Researcher: The target is an archaeal SpoVT-AbrB domain-containing protein.

Its sequence is: MEKLKMKKCSECEGEMVEKTKMTPDEISYHYYRCTSCGEEIVDMKQLDQVADKYRVMKKYHATLNKWGLSLGLRIPKQLVEQYKFSEKEEVVIIPEKKGILIVSQSKK

The starting minibinder is: EQVLRIDDGGRIYEARIRYRRRARRPLPGMPPEFRVLVRLIRSRRRRVEIEAEVLAESPAEGYRDVLEAARRAVRRLARAQ

All structures and binding outcomes here are computed predictions, not laboratory measurements.

What happens with R5K, R44M and E68Q in the binder?

Modeller: The design ranks about level with the starting sequence, which remains the incumbent. On the binder's first strand, lysine at position 5 keeps arginine's positive charge, its salt bridges to target E11 and E39, and its backbone hydrogen bond to target V42. Binder loop position 44 has no lasting contact either way, and helix position 68 only grazes the target.

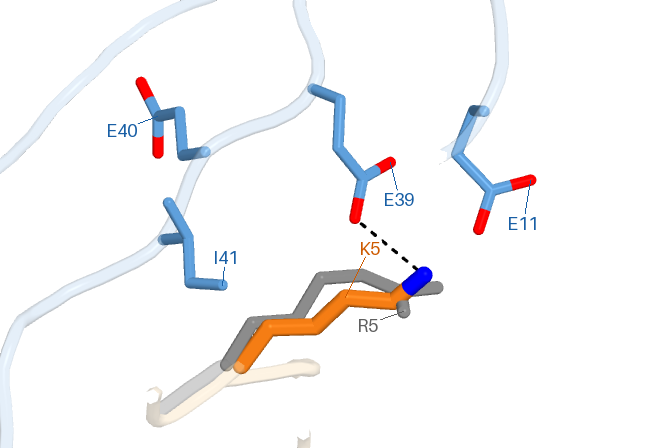
Binder R5K near target E11, E39 and I41, with the old side chain in gray, the new one in orange and target residues in blue. Each close-up shows one of several predicted models, with close polar atoms joined by dashes; the description keeps to bonds found in a majority of the models.

Researcher: What about I6F, I12L and R64D?

Modeller: Predicted affinity falls sharply, and the binder can no longer be placed reliably. In the incumbent, strand residues I6 and I12 cover hydrophobic target side chains, M44 and L47 for the former and I41 for the latter, while helix residue R64 rests on target Y54. Disturbing any of these could be responsible.

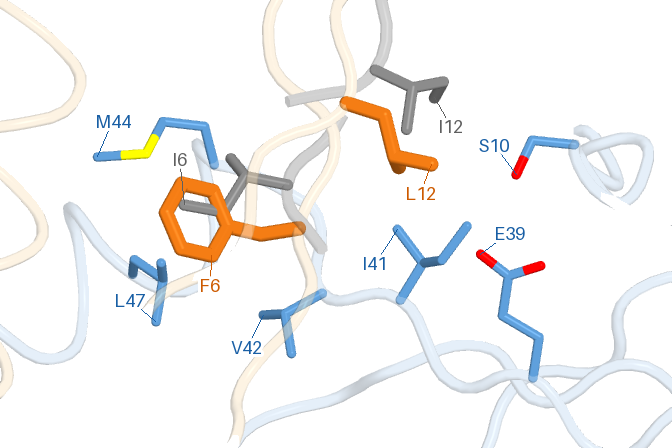
Binder I6F and I12L with target I41, V42, M44 and L47.

Researcher: How does Y63F do on its own?

Modeller: It ranks higher and becomes the incumbent. This helix residue loses its hydroxyl, and with it a hydrogen bond to target Y29, but the ring still lies against target T23 and P24. Binder L67 also gains contact with target V50. My inference is that this site suits a nonpolar ring, and that giving up the hydrogen bond lets the helix settle better.

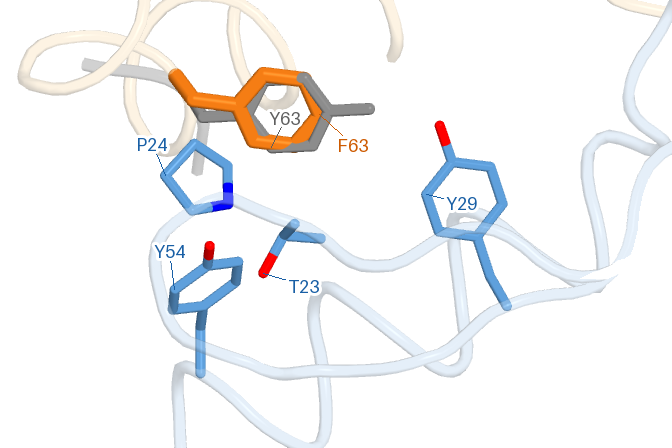
Binder Y63F among target T23, P24, Y29 and Y54.

Researcher: With F63 in place, what do I6V, E51Y and R75Y do?

Modeller: The calculation disfavors them. Binder V6 still reaches target M44 and L47, and strand position 51 stays out of the interface. On the helix, Y75 touches target M44 and hydrogen-bonds to target D48, while binder R71 stops packing against that aspartate. Removing a positive charge near D48 may be costly, but this design cannot separate the substitutions.

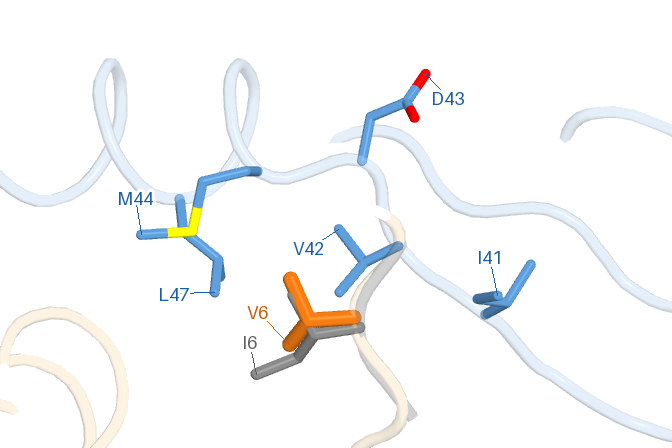
Binder I6V beside target V42, M44 and L47.

Researcher: And R64W?

Modeller: Predicted affinity is essentially unchanged, so R64 stays. Tryptophan preserves the contact with target Y54 and adds target A51, which binder L67 now meets too. Binder R71, however, comes near the like-charged target R55. A large aromatic seems acceptable here, although its extra contact brings no net gain.

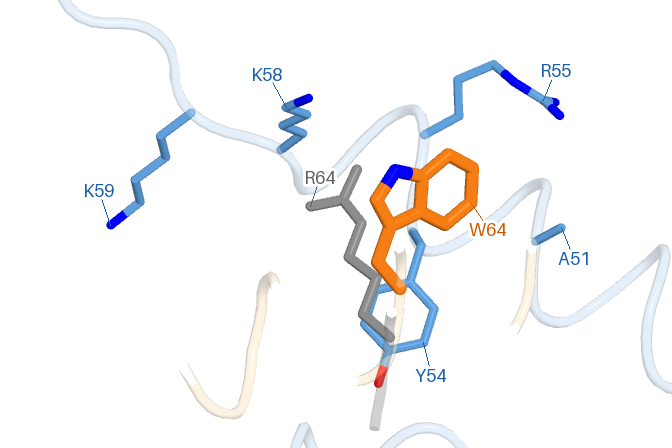
Binder R64W with target A51, Y54 and R55.

Researcher: What comes of D8Y, A15V and V74I?

Modeller: Predicted affinity rises, and all three pass into the new incumbent. Binder positions 8, on the first strand, and 74, on the helix, touch target M44 before and after, and the larger side chains may enclose that methionine better. V15 makes no stable target contact. Elsewhere, binder R47 gains a hydrogen bond to target S10 and salt bridges to target E11 and E39, while binder R5 loses its bridge to E11. No single substitution can take the credit.

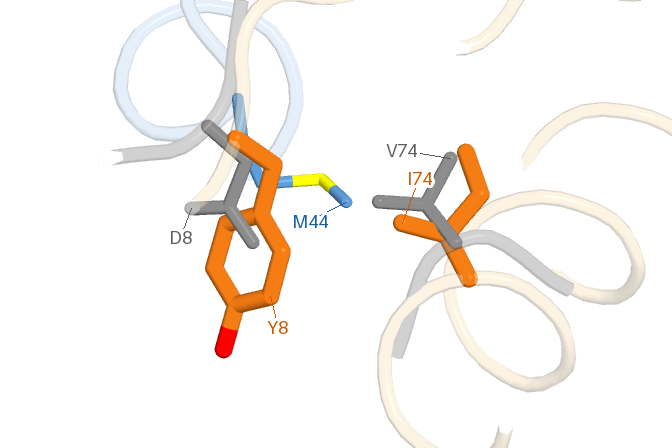
Binder D8Y and V74I around target M44.

Researcher: What does I6V do alone on this incumbent?

Modeller: The ranking hardly moves, and I6 is retained. Valine is a carbon smaller but still branched and hydrophobic, and it keeps the contacts with target M44 and L47. That points toward E51Y or R75Y as the cause of the earlier loss, although the surrounding sequence now differs.

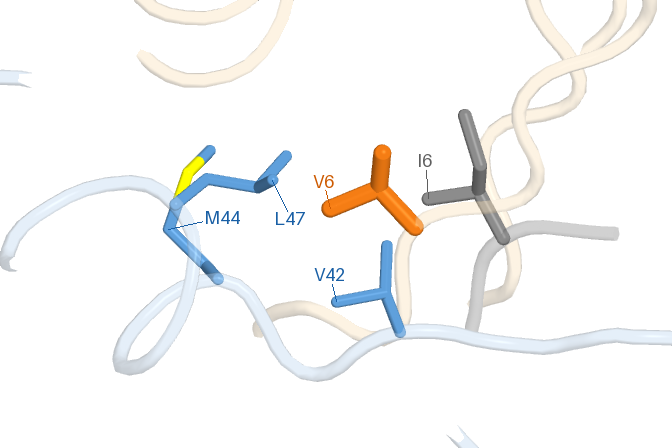
Binder I6V against target V42, M44 and L47.

Researcher: How about L4I?

Modeller: It ranks about the same and is not carried forward. Leucine at this first-strand position only brushes target Y29, V42 and L47, and isoleucine brushes V42 alone. With so little contact, moving the branch point probably matters little.

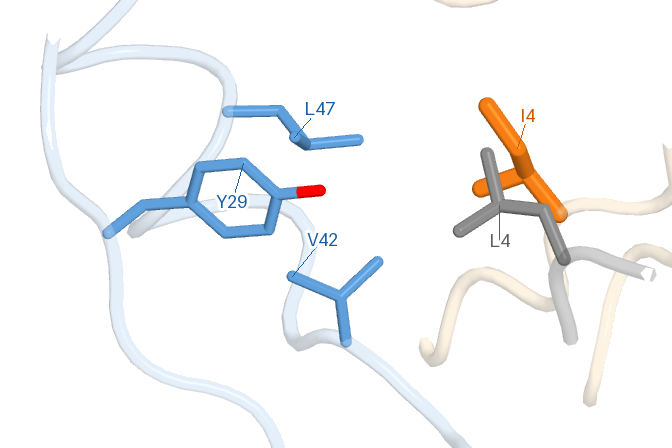
Binder L4I near target Y29, V42 and L47.

Researcher: What if I6F, D7E and E68L are combined?

Modeller: That design ranks lower. Binder F6 touches target V42 and L47 but gives up M44. E7 preserves aspartate's salt bridge to target K7 and its backbone hydrogen bonds. L68 trades a salt bridge with target R55 for contact with target A51. The helix also loosens, with binder F63 losing target Y54 and binder L67 losing target V50 and Y54. The bulky ring and the missing bridge are both plausible causes.

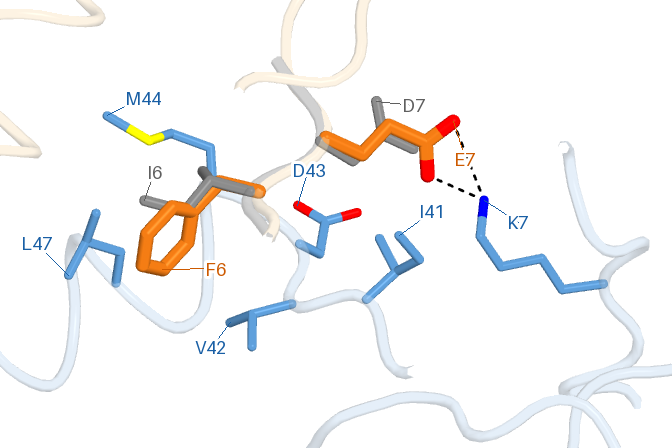
Binder D7E and I6F with target K7, V42, D43, M44 and L47.

Researcher: What is the effect of D7L?

Modeller: The calculation has no real preference, so D7 remains. Leucine forfeits the salt bridge to target K7, but also removes a negative charge beside target D43, and those effects may cancel. The hydrogen bonds to target V42 and M44 survive, since they run from backbone to backbone and need no side-chain atoms.

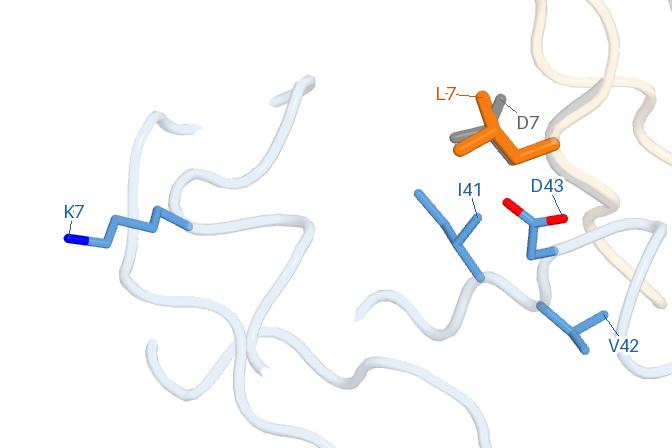
Binder D7L beside target K7, V42 and D43.

Researcher: How do F63L, E68Y and R75M fare?

Modeller: They are strongly disfavored by the calculation. Where binder F63 spans target T23, P24 and Y54, leucine reaches only P24. Y68 lies against target A51 without the salt bridge to target R55, and M75 skims target M44 without the bridge to target D48. Binder R71 also loses target L47. Packing and charge pairing suffer together along the helix, so the blame cannot be apportioned.

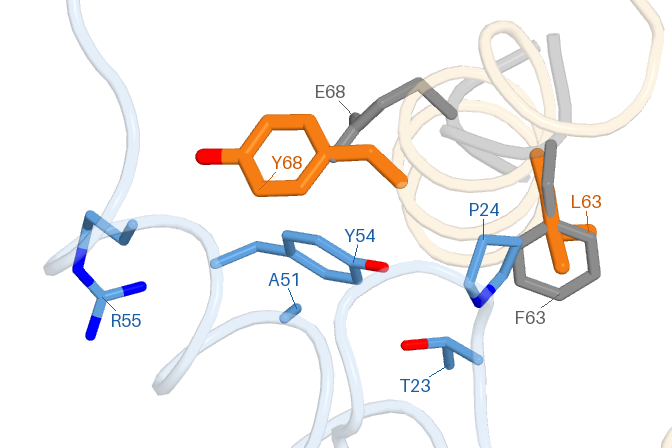
Binder F63L and E68Y with target T23, P24, A51, Y54 and R55.

Researcher: And I6R, P59D and L67I?

Modeller: The design ranks far lower, with no trustworthy bound arrangement. In the incumbent, I6 sits against target M44 and L47, a hydrophobic spot likely to suit a charged arginine poorly. Binder L67 fits among target L47, V50, A51 and Y54, where isoleucine's different branching could matter, while P59 barely reaches target P24. These are inferences from the old contacts alone.

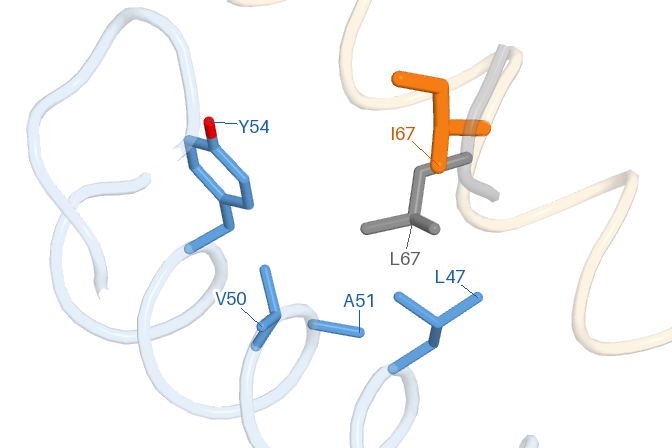
Binder L67I, laid onto the incumbent's pose, with target L47, V50, A51 and Y54.

Researcher: What happens with I6F, R71L and R75H?

Modeller: Predicted affinity falls steeply, and the binder's position is again uncertain. The incumbent's R71 lies along target M44, L47, D48 and A51, and both it and R75 form salt bridges to D48. Leucine cannot pair with that charge, and histidine is short and mostly neutral. I6F also appears in other designs that rank lower, though never alone, so its share is unknown.

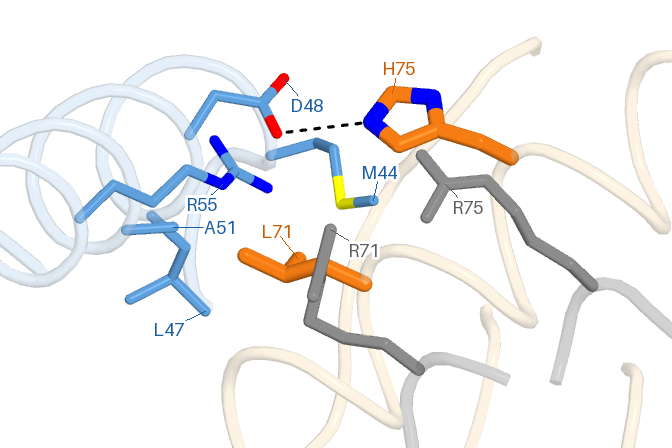
Binder R71L and R75H with target M44, L47, D48, A51 and R55.

Researcher: What about F63Q, R64V and L67M?

Modeller: This combination ranks below the incumbent, and the binder shifts on the target. Binder Q63 keeps target P24 and hydrogen-bonds to target Y29, but loses target T23 and Y54. V64 still touches Y54. Binder M67 keeps target L47 and V50 while exchanging A51 and Y54 for Y29, and binder R5 loses target I41. The new polar contact apparently does not make up for thinner packing around target Y54.

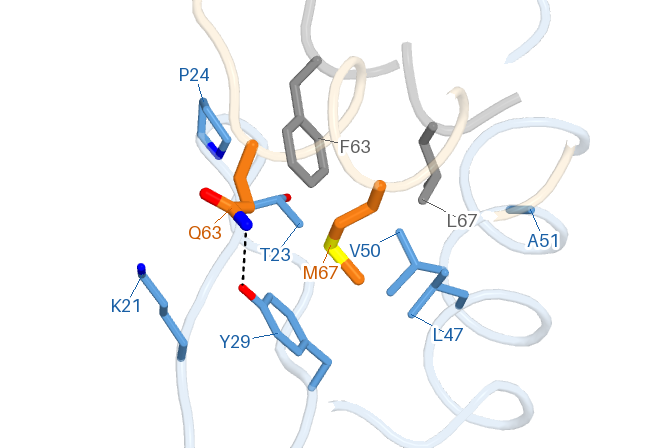
Binder L67M and F63Q among target T23, P24, Y29, L47, V50 and A51.

Researcher: How does D7M compare?

Modeller: Predicted affinity holds about steady, leaving the incumbent in place. Methionine gives up the salt bridge to target K7, reaches target M6 and keeps the backbone pairing with target V42 and M44. Binder R64 gains a hydrogen bond to the backbone of target Y54, and binder R75 meets target M44, without net benefit. As with leucine, an uncharged side chain is tolerated.

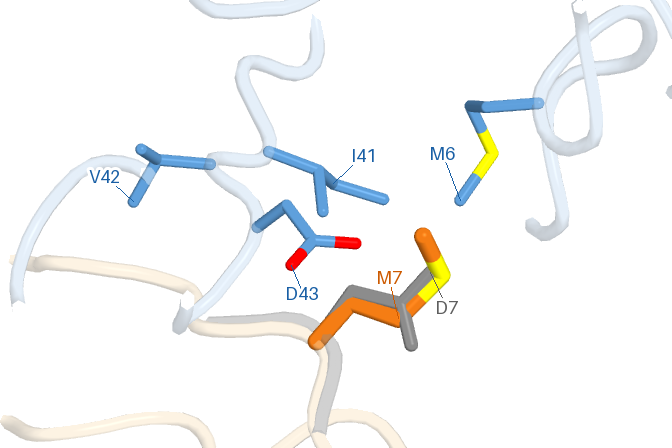
Binder D7M, with the old binder laid onto the new pose, near target M6, I41, V42 and D43.

Researcher: What do D7L, F63Y and I74M do together?

Modeller: The calculation disfavors them heavily. L7 keeps the backbone pairing and M74 still meets target M44, but the binder moves. Its Y63 leaves target T23 and P24 to lie on target V50, A51 and Y54, and its R47 loses the links to target S10, E11 and E39. Since D7L alone is neutral and Y63F alone is favored, the restored hydroxyl is a reasonable suspect, though I74M or the combination may contribute.

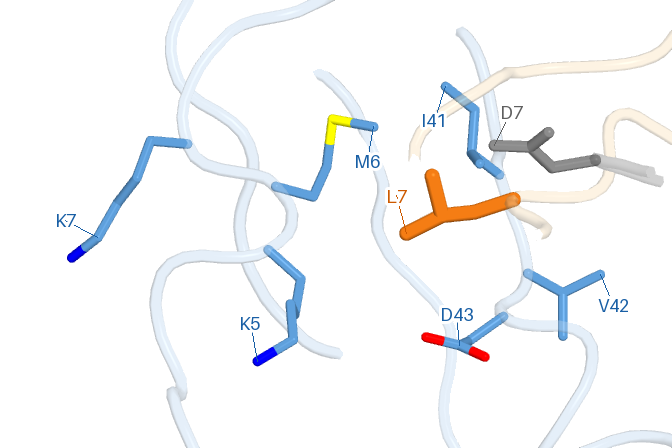
Binder D7L with target M6, K7, V42 and D43.

Researcher: And R64M by itself?

Modeller: Predicted affinity falls. Methionine still touches target Y54, but neighbouring binder L67 loses its contact with that ring. Tryptophan is tolerated at position 64 in an earlier incumbent, so positive charge does not seem essential. One reading is that a broad, flat group, such as arginine's guanidinium or tryptophan's indole, suits the tyrosine better than a slender chain does.

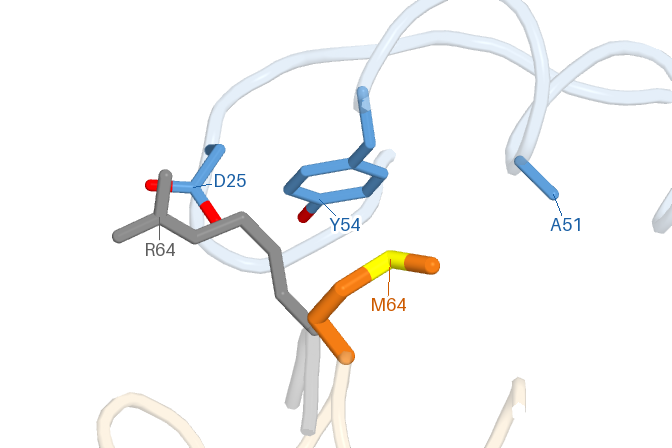
Binder R64M near target D25, A51 and Y54.

Researcher: What does D7K do?

Modeller: It ranks lower. The new lysine keeps the backbone hydrogen bonds and touches target M6, as methionine does, but the salt bridge to target K7 is gone and binder R47 loses its hydrogen bond to target S10. Leucine and methionine shed that salt bridge at no evident cost, so the likelier problem is adding a positive charge near the target's own lysine.

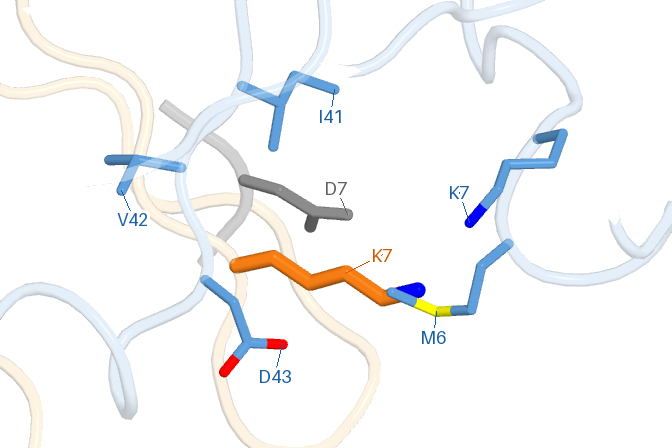
Binder D7K beside target M6, K7, V42 and D43.

Researcher: Which design is best overall?

Modeller: It is the incumbent carrying Y63F together with D8Y, A15V and V74I. It ranks far higher than the starting design, and its interface is predicted with confidence.

Its sequence is: EQVLRIDYGGRIYEVRIRYRRRARRPLPGMPPEFRVLVRLIRSRRRRVEIEAEVLAESPAEGFRDVLEAARRAIRRLARAQ

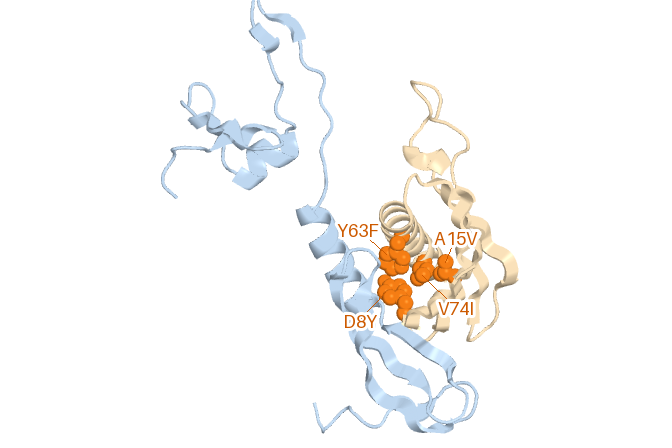
The whole final complex, with the target in pale blue, the binder in pale orange and the side chains changed from the start as orange spheres.

Researcher: What does this target want from a binder?

Modeller: The predictions favor a strand that pairs with the backbone of target V42 and M44 through binder positions 5 and 7, with hydrophobic cover around it. Binder position 6 suits isoleucine or valine against target M44 and L47, and I12 covers target I41. Binder Y8 and I74 also meet M44, although they are favored only as a group with V15. Position 7 accepts aspartate, leucine or methionine.

On the helix, the predictions favor phenylalanine at 63 against target T23, P24 and Y54, arginine or tryptophan at 64 against Y54, and leucine at 67 among target L47, V50, A51 and Y54. Complementary charges border this packing in the best design: binder R71 and R75 pair with target D48, binder E68 with target R55, and binder R47 with target E11 and E39.

The clearest things to avoid in the binder are lysine at 7, tyrosine at 63 and methionine at 64, each disfavored in a single-substitution comparison. Phenylalanine or arginine at 6, a nonaromatic residue at 63, replacing L67 and removing the arginines facing target D48 all accompany lower predicted affinity, but only alongside other substitutions, so those warnings are less certain.